The target is a TAP-C domain-containing protein from Pierini butterflies, and the sequence used here may represent only one of its domains. The site is largely helical, comprising K35, L36, T37, K56, L59, E60, F62, M63, L66, K67 and I71, with G38, L39 and D69 in loops. All structures and effects described here are computed, and none rests on a binding measurement.

Target sequence: MDPRRLRVQNKTPSCKFETPLDDETKNSLINIFSKLTGLNSRQSTRCLEEKDWDLKIALEYFMKLLKLDNIECLTN

The binder is a nanobody (VHH), numbered sequentially along its chain rather than by an antibody convention.

Starting design: QVQLQESGGGLVQAGGSLRLSCAASGSISSPNLMGWYRQAPGKQRELLASIFNVGVTEYADSVKDRFTISRDNAKNTVYLQINSLKPEDTAVYYCNSLGLDRGGRRVDYWGQGTQVTVSS

Folding the sequences together gives this model.
């Protein structure tokens, strides 16, 4: 799971900079999402990016696309 | 190719309950979204409940307090428990499977439907 080291993390209380997800965490999420959905890594990345790398929300988004026959919006 | 077989419909008195089953056979692509729909005469088919392979469920507002969807992944079977039935629940109930094939394309399977008739 690669996109999130921890969900949202402040380095200190009141820090206005949040630690961005590292590539290792993003890759792990992409792999997990692909396994759960059957999408390829590019499509999985698209879903995760669209929903701020929140795995649950991205899965709900994918299910909506599937119900609406709108999976092709994930190509490239 | 997936085939869906529904069972558990029938005639029931108002206030009663039924448990509908939908067994999927064949080589089902995992993961998939299983759902229950119904269609009454002269009405549009409506989604009642859906369940995704990891157990995420959704319900139509009209039935969420009376209907419960569940799934046994080992048996490739999805269930719909329908309680406190009313005459307006009379309809053909359909099972649906949505998933992706090996090429990543959407595939959509429907069962033949099972009649639920609720008498006063």
């Amino acid at each position: 799971m690669d996109p999130r080291r921890l969900r949202v993390q402040n380095k200190t209380p009141s820090c206005k900079f949040e630690t961005p997800l590292d590539d290792e965490t993003k890759n792990s999420l992409i792999n997990i999402f692909s396994k759960l959905t059957g999408l390829n890594s590019r499509q999985s990345t698209r879903c995760l990016e669209e929903k701020d790398w929140d795995l649950k929300i991205a899965l709900e988004y994918f299910m909506k696309l599937l119900k609406l026959d709108n999976i092709e919006c994930l190509t490239n | 190719q997936v085939q869906l077989q529904e069972s558990g419909g029938g005639l029931v008195q108002a206030g009663g309950s039924l448990r509908l089953s939908c067994a999927a056979s064949g080589s089902i692509s995992s993961p998939n979204l299983m759902g229950w729909y119904r269609q009454a005469p002269g009405k549009q088919r409506e989604l009642l409940a859906s369940i995704f392979n990891v157990g995420v469920t959704e319900y139509a507002d009209s039935v969420k307090d009376r209907f419960t969807i569940s799934r046994d992944n080992a048996k490739n079977t999805v269930y719909l428990q329908i309680n406190s039935l009313k005459p307006e629940d009379t309809a053909v109930y359909y099972c649906n499977s949505l998933g992706l094939d090996r090429g990543g394309r959407r595939v959509d399977y429907w069962g033949q439907g099972t009649q639920v008739t609720v008498s006063s």

The starting design cannot be placed on the target with confidence. Each mutant is made from, and compared with, the best design so far.

The first mutant changes V to I at position 56, in CDR2, and its predicted affinity is higher. A binding mode now emerges in which the isoleucine rests against target L59 and M63. Its extra carbon probably helps it reach this nonpolar patch. The mutation is carried forward.

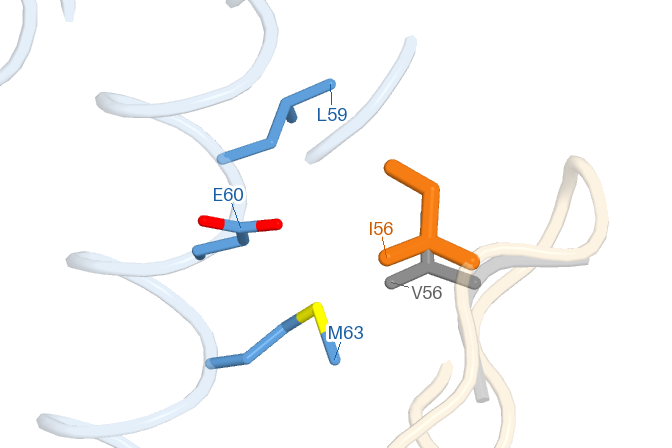
V to I at binder position 56 beside target L59, E60 and M63, with the old side chain in gray, the new one in orange and target residues in blue. Dashes in these pictures mark polar contacts in a single prediction; the discussion ignores those that don't recur across predictions.

Combining L to M at position 33 (CDR1) with F to L at position 52 (CDR2) is predicted to be deleterious. Binder L33 lies against target M63 and K67, and binder F52 covers target L36, T37, F62 and M63. The mutant has no reliable placement. Both replacements remain hydrophobic, which suggests that shape matters, but their effects cannot be separated.

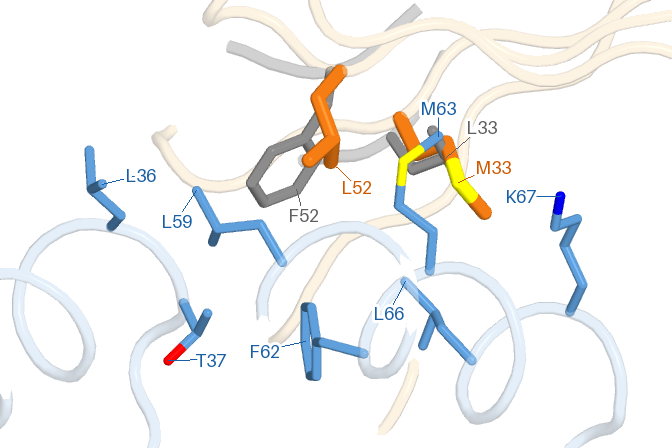
L to M at position 33 and F to L at position 52, with target L36, T37, F62, M63 and K67 among the residues drawn.

N to Y at position 53, in CDR2, is strongly disfavored by the calculation. The asparagine only grazes target L36, and with tyrosine the complex is no longer modelled with confidence. The long phenolic side chain may be difficult to accommodate here.

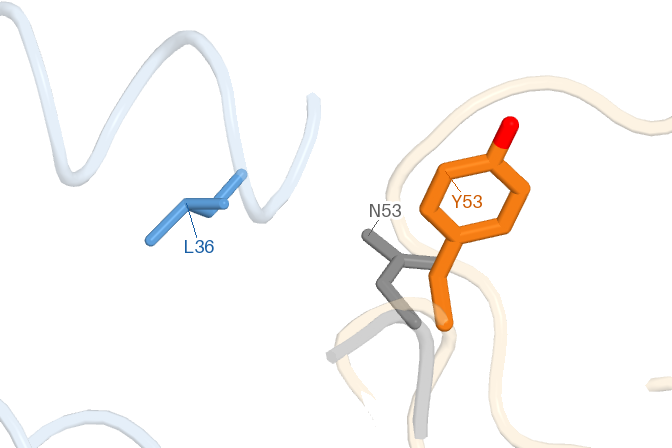
N to Y at position 53, laid onto the earlier design's pose beside target L36.

L to W at position 98, in CDR3, is expected to reduce affinity. The leucine sits against target L66 and K67, whereas the tryptophan mutant has no dependable binding mode. A rigid indole is plausibly too bulky for this space.

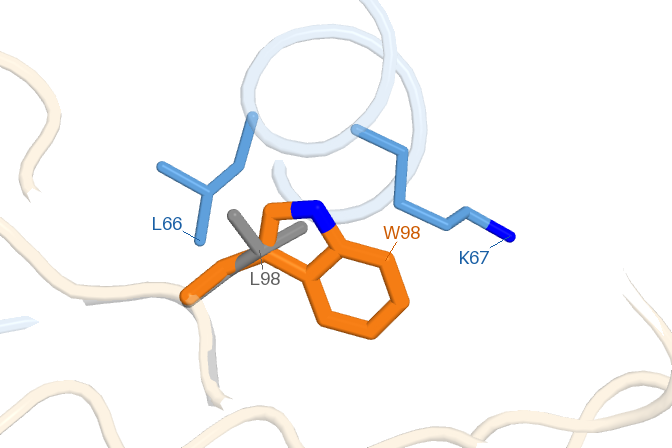
L to W at position 98, shown with target L66 and K67.

With N to I at position 53 and L to A at position 98 together, predicted affinity is much lower. The placement again becomes uncertain. Isoleucine removes the polar amide near target L36, and alanine is probably too short to reach target L66 and K67 as leucine does. Either mutation, or both, could be responsible.

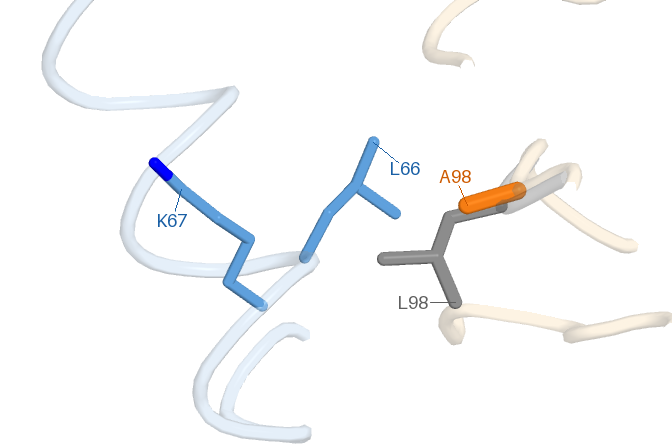
L to A at position 98, laid onto the earlier design's pose with target L66 and K67.

The calculation disfavors L to D at position 100, in CDR3. The leucine nestles among target L39, F62 and I71, and no convincing complex is obtained with aspartate. A carboxylate would presumably give up water in this hydrophobic cluster without finding a polar partner. The best design so far still carries only the isoleucine at position 56.

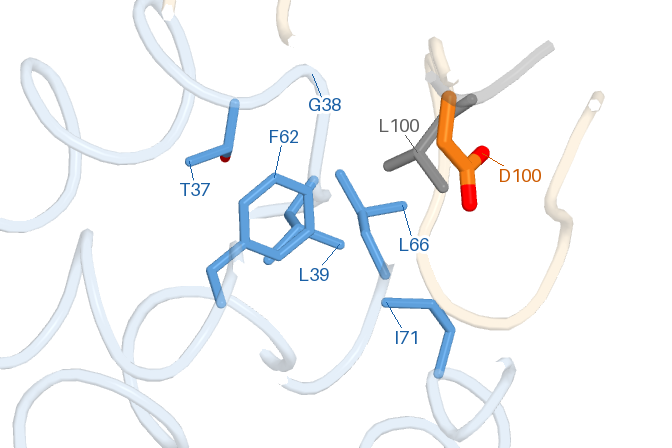
L to D at position 100, laid onto the earlier design's pose, with target L39, F62 and I71 among the surrounding residues.

P to K at position 31, in CDR1, is predicted to be strongly beneficial. The proline leans on target L36, while the lysine only brushes target K35 and L36, and binder F52 also loses its contact with L36. These contacts do not explain the gain, although removing proline may let the loop settle more easily. The lysine is retained.

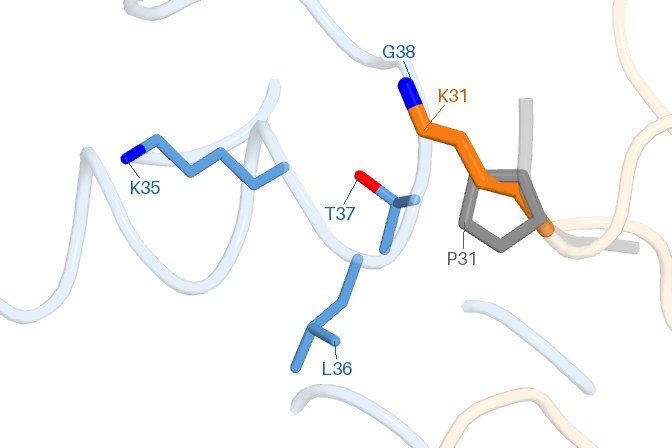
P to K at position 31, next to target K35, L36, T37 and G38.

N to H at position 53 is expected to enhance affinity. In the lysine-bearing design, the asparagine forms a hydrogen bond to the backbone of target L36. Histidine preserves that bond and also packs against L36, although binder framework residue L47 loses contact with target K67. The compact polar ring appears to supply both bonding and packing at a size the site accepts. This mutant becomes the best design so far.

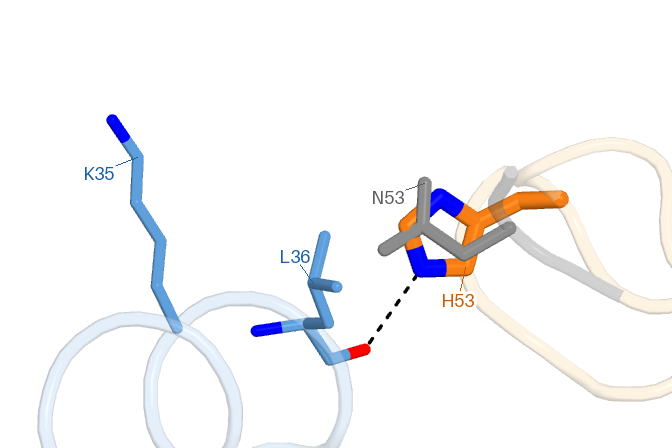
N to H at position 53, beside target K35 and L36.

Predicted affinity falls sharply with G to S at position 99, in CDR3. The glycine makes only glancing contact with target L66, yet the serine mutant cannot be positioned reliably. So slight a contact does not account for the effect.

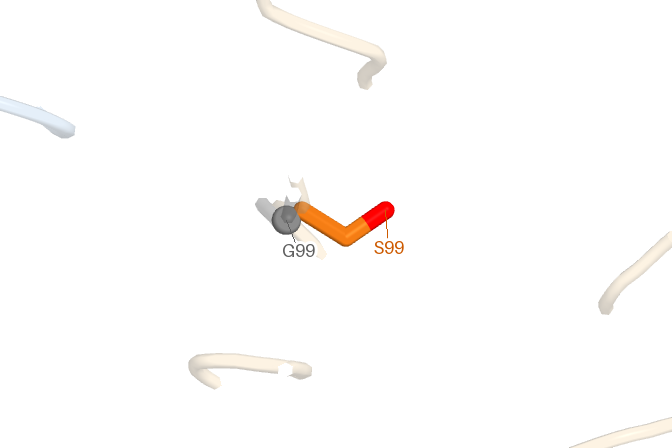
G to S at position 99, with no target residue close enough to be drawn.

I to V at position 56, a return to the starting residue, is predicted to be deleterious. Isoleucine contacts target L59 and M63, whereas valine contacts E60 and M63. Binder F52 picks up target L36, T37 and L59, but this evidently does not compensate. As in the first mutant, the longer side chain is preferred, perhaps because it reaches L59.

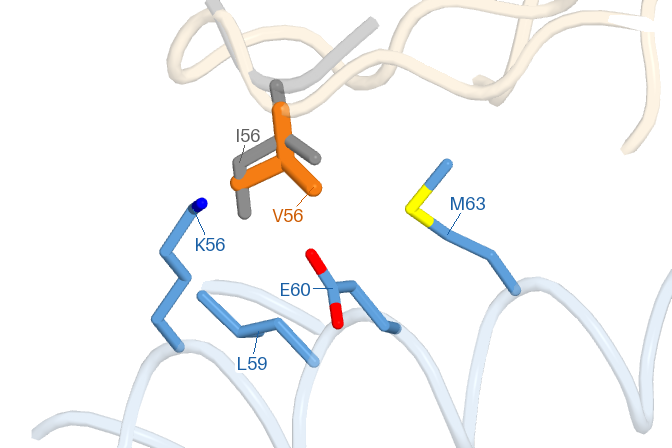
I to V at position 56, shown with target K56, L59, E60 and M63.

L to E at position 33 is expected to reduce affinity greatly. The leucine now lies against target M63, L66 and K67, and glutamate leaves the binding mode unresolved. Despite the nearby positive charge of K67, this position seems to require nonpolar packing.

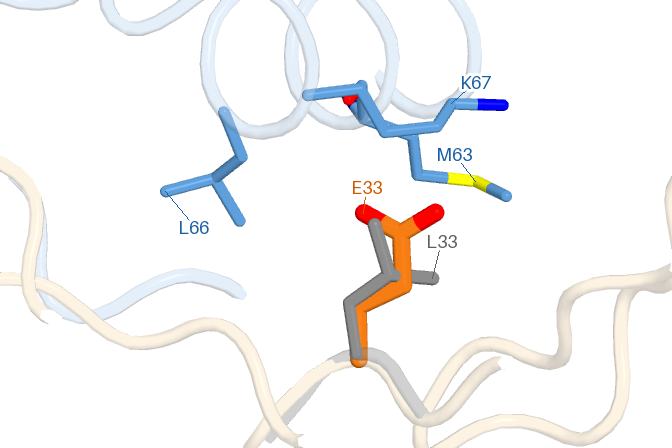
L to E at position 33, laid onto the earlier design's pose with target M63, L66 and K67.

For H to M at position 53, predicted affinity is lower. Methionine still packs against target L36 but loses the hydrogen bond to its backbone. Binder V54 also parts from L36, while binder F52 gains target T37. The result suggests that packing alone is no substitute for a well-placed polar group, and histidine stays.

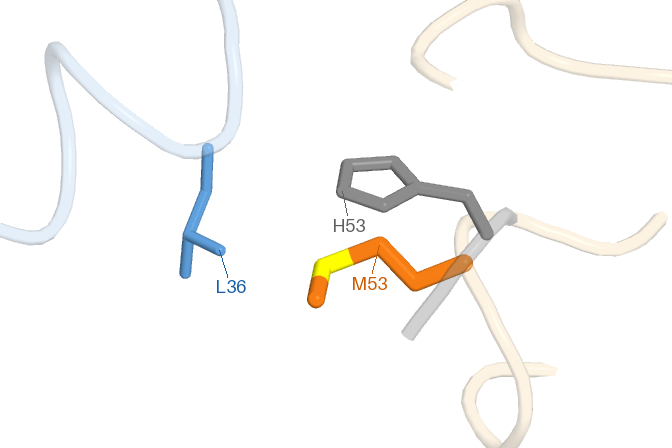
H to M at position 53, beside target L36.

G to S at position 99 paired with D to E at position 108, both in CDR3, is favored by the calculation. Serine, like glycine, just grazes target L66, and neither acidic residue at position 108 makes a lasting target contact. Elsewhere, binder K31, L47 and F52 gain packing on target K35, K67 and T37, respectively. Because serine alone is strongly disfavored in the same background, the glutamate makes the difference between the two mutants, possibly through loop conformation. It is not tested on its own, and both mutations are carried forward.

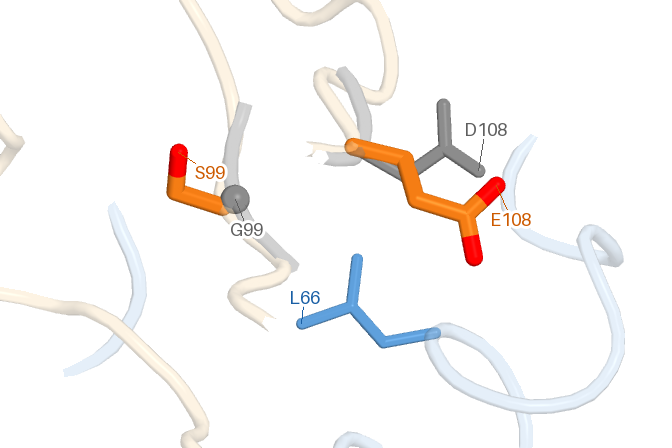
G to S at position 99 and D to E at position 108, shown with target L66.

I to E at position 56 is predicted to be strongly deleterious. The isoleucine at this stage touches target L59, E60 and M63. Glutamate forms a salt bridge with target K56, but it loses L59 and brings its negative charge close to E60. The binder shifts, and its K31 and V54 lose target K35 and L36, respectively. Repulsion and lost hydrophobic packing probably outweigh the new ion pair.

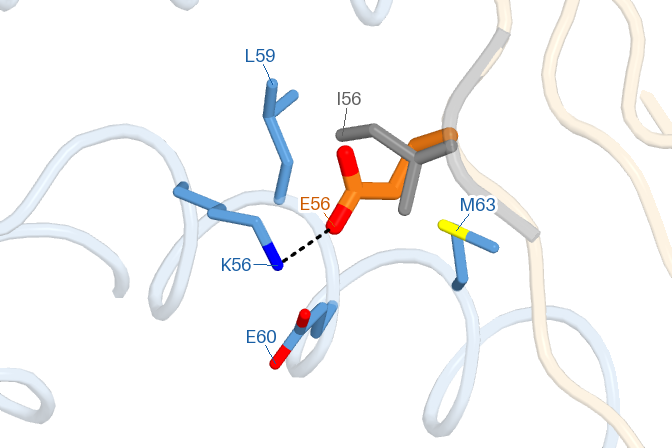
I to E at binder position 56, among target K56, L59, E60 and M63.

R to G at position 106, in CDR3, gives a much lower predicted affinity. The arginine hydrogen-bonds to the backbone of target L66, lies against target D69 and forms a salt bridge with it. Glycine can supply none of these side-chain interactions, and the mutant lacks a trustworthy placement. The arginine therefore appears to be a polar anchor.

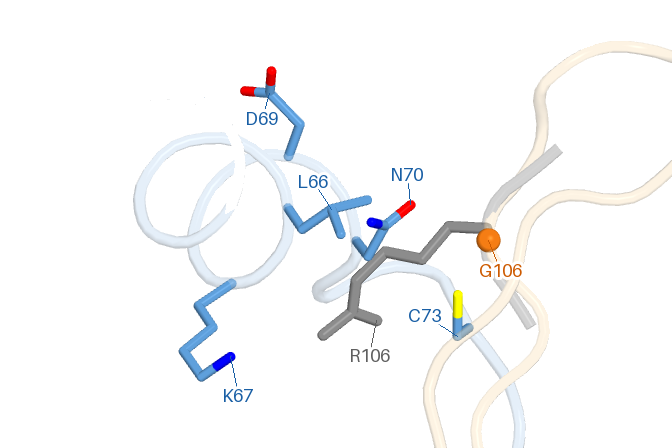
R to G at position 106, with target L66, K67 and D69 among the residues drawn.

The calculation strongly disfavors L to Y at position 33. Tyrosine keeps the leucine's contacts with target M63 and K67 but loses L66. Binder R106 gains a hydrogen bond to the K67 backbone, but binder S50 loses its bond to K67, and binder K31 and F52 separate from target K35 and T37. The larger ring seems to disturb the surrounding fit, so leucine is kept.

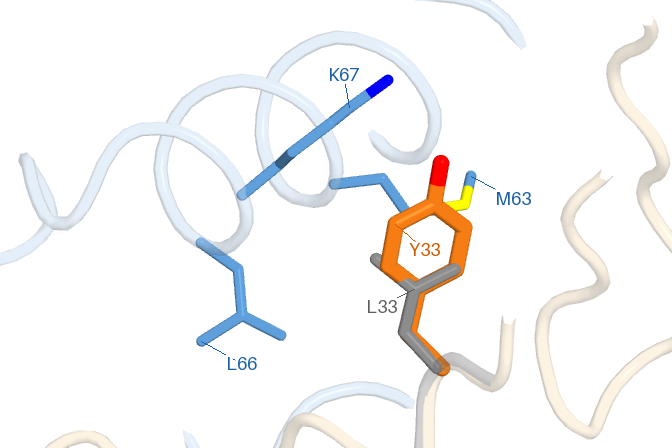
L to Y at position 33, shown with target M63, L66 and K67.

The best design overall carries five mutations: P to K at position 31, N to H at position 53, V to I at position 56, G to S at position 99 and D to E at position 108. Its predicted affinity is much higher than that of the starting design, and its interface is modelled with confidence.

Final design: QVQLQESGGGLVQAGGSLRLSCAASGSISSKNLMGWYRQAPGKQRELLASIFHVGITEYADSVKDRFTISRDNAKNTVYLQINSLKPEDTAVYYCNSLSLDRGGRRVEYWGQGTQVTVSS

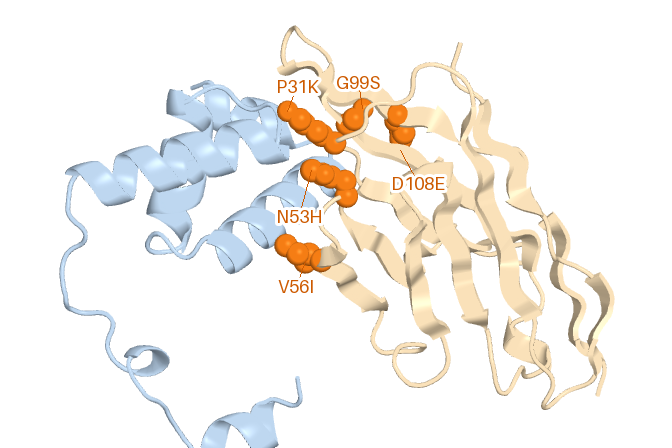
The whole final complex, with the target in pale blue, the binder in pale orange and side chains that differ from the start as orange spheres.

The predictions favor a closely fitted hydrophobic core on this target. Binder L33 and L98 meet target L66 and K67, binder I56 covers target L59 and M63, and binder L100 meets target L39 and F62. These positions do best with leucine- or isoleucine-sized side chains. Binder F52 spans target T37, F62 and M63, although it is never varied alone.

Around this core, the predictions favor polar groups with specific partners. Binder H53 and K31 hydrogen-bond to the backbones of target L36 and K35, respectively, and binder R106 engages target D69 and the L66 backbone. Binder S50 and E58, both untested, pair with target K67 in the model, though E58 also lies near the like charge of target E60.

The calculation argues against acidic residues at binder positions 33, 56 and 100, large aromatics at 33, 53 and 98, valine at 56, methionine at 53, proline at 31 and loss of the arginine at 106. Serine at position 99 is favored only in the company of glutamate at 108.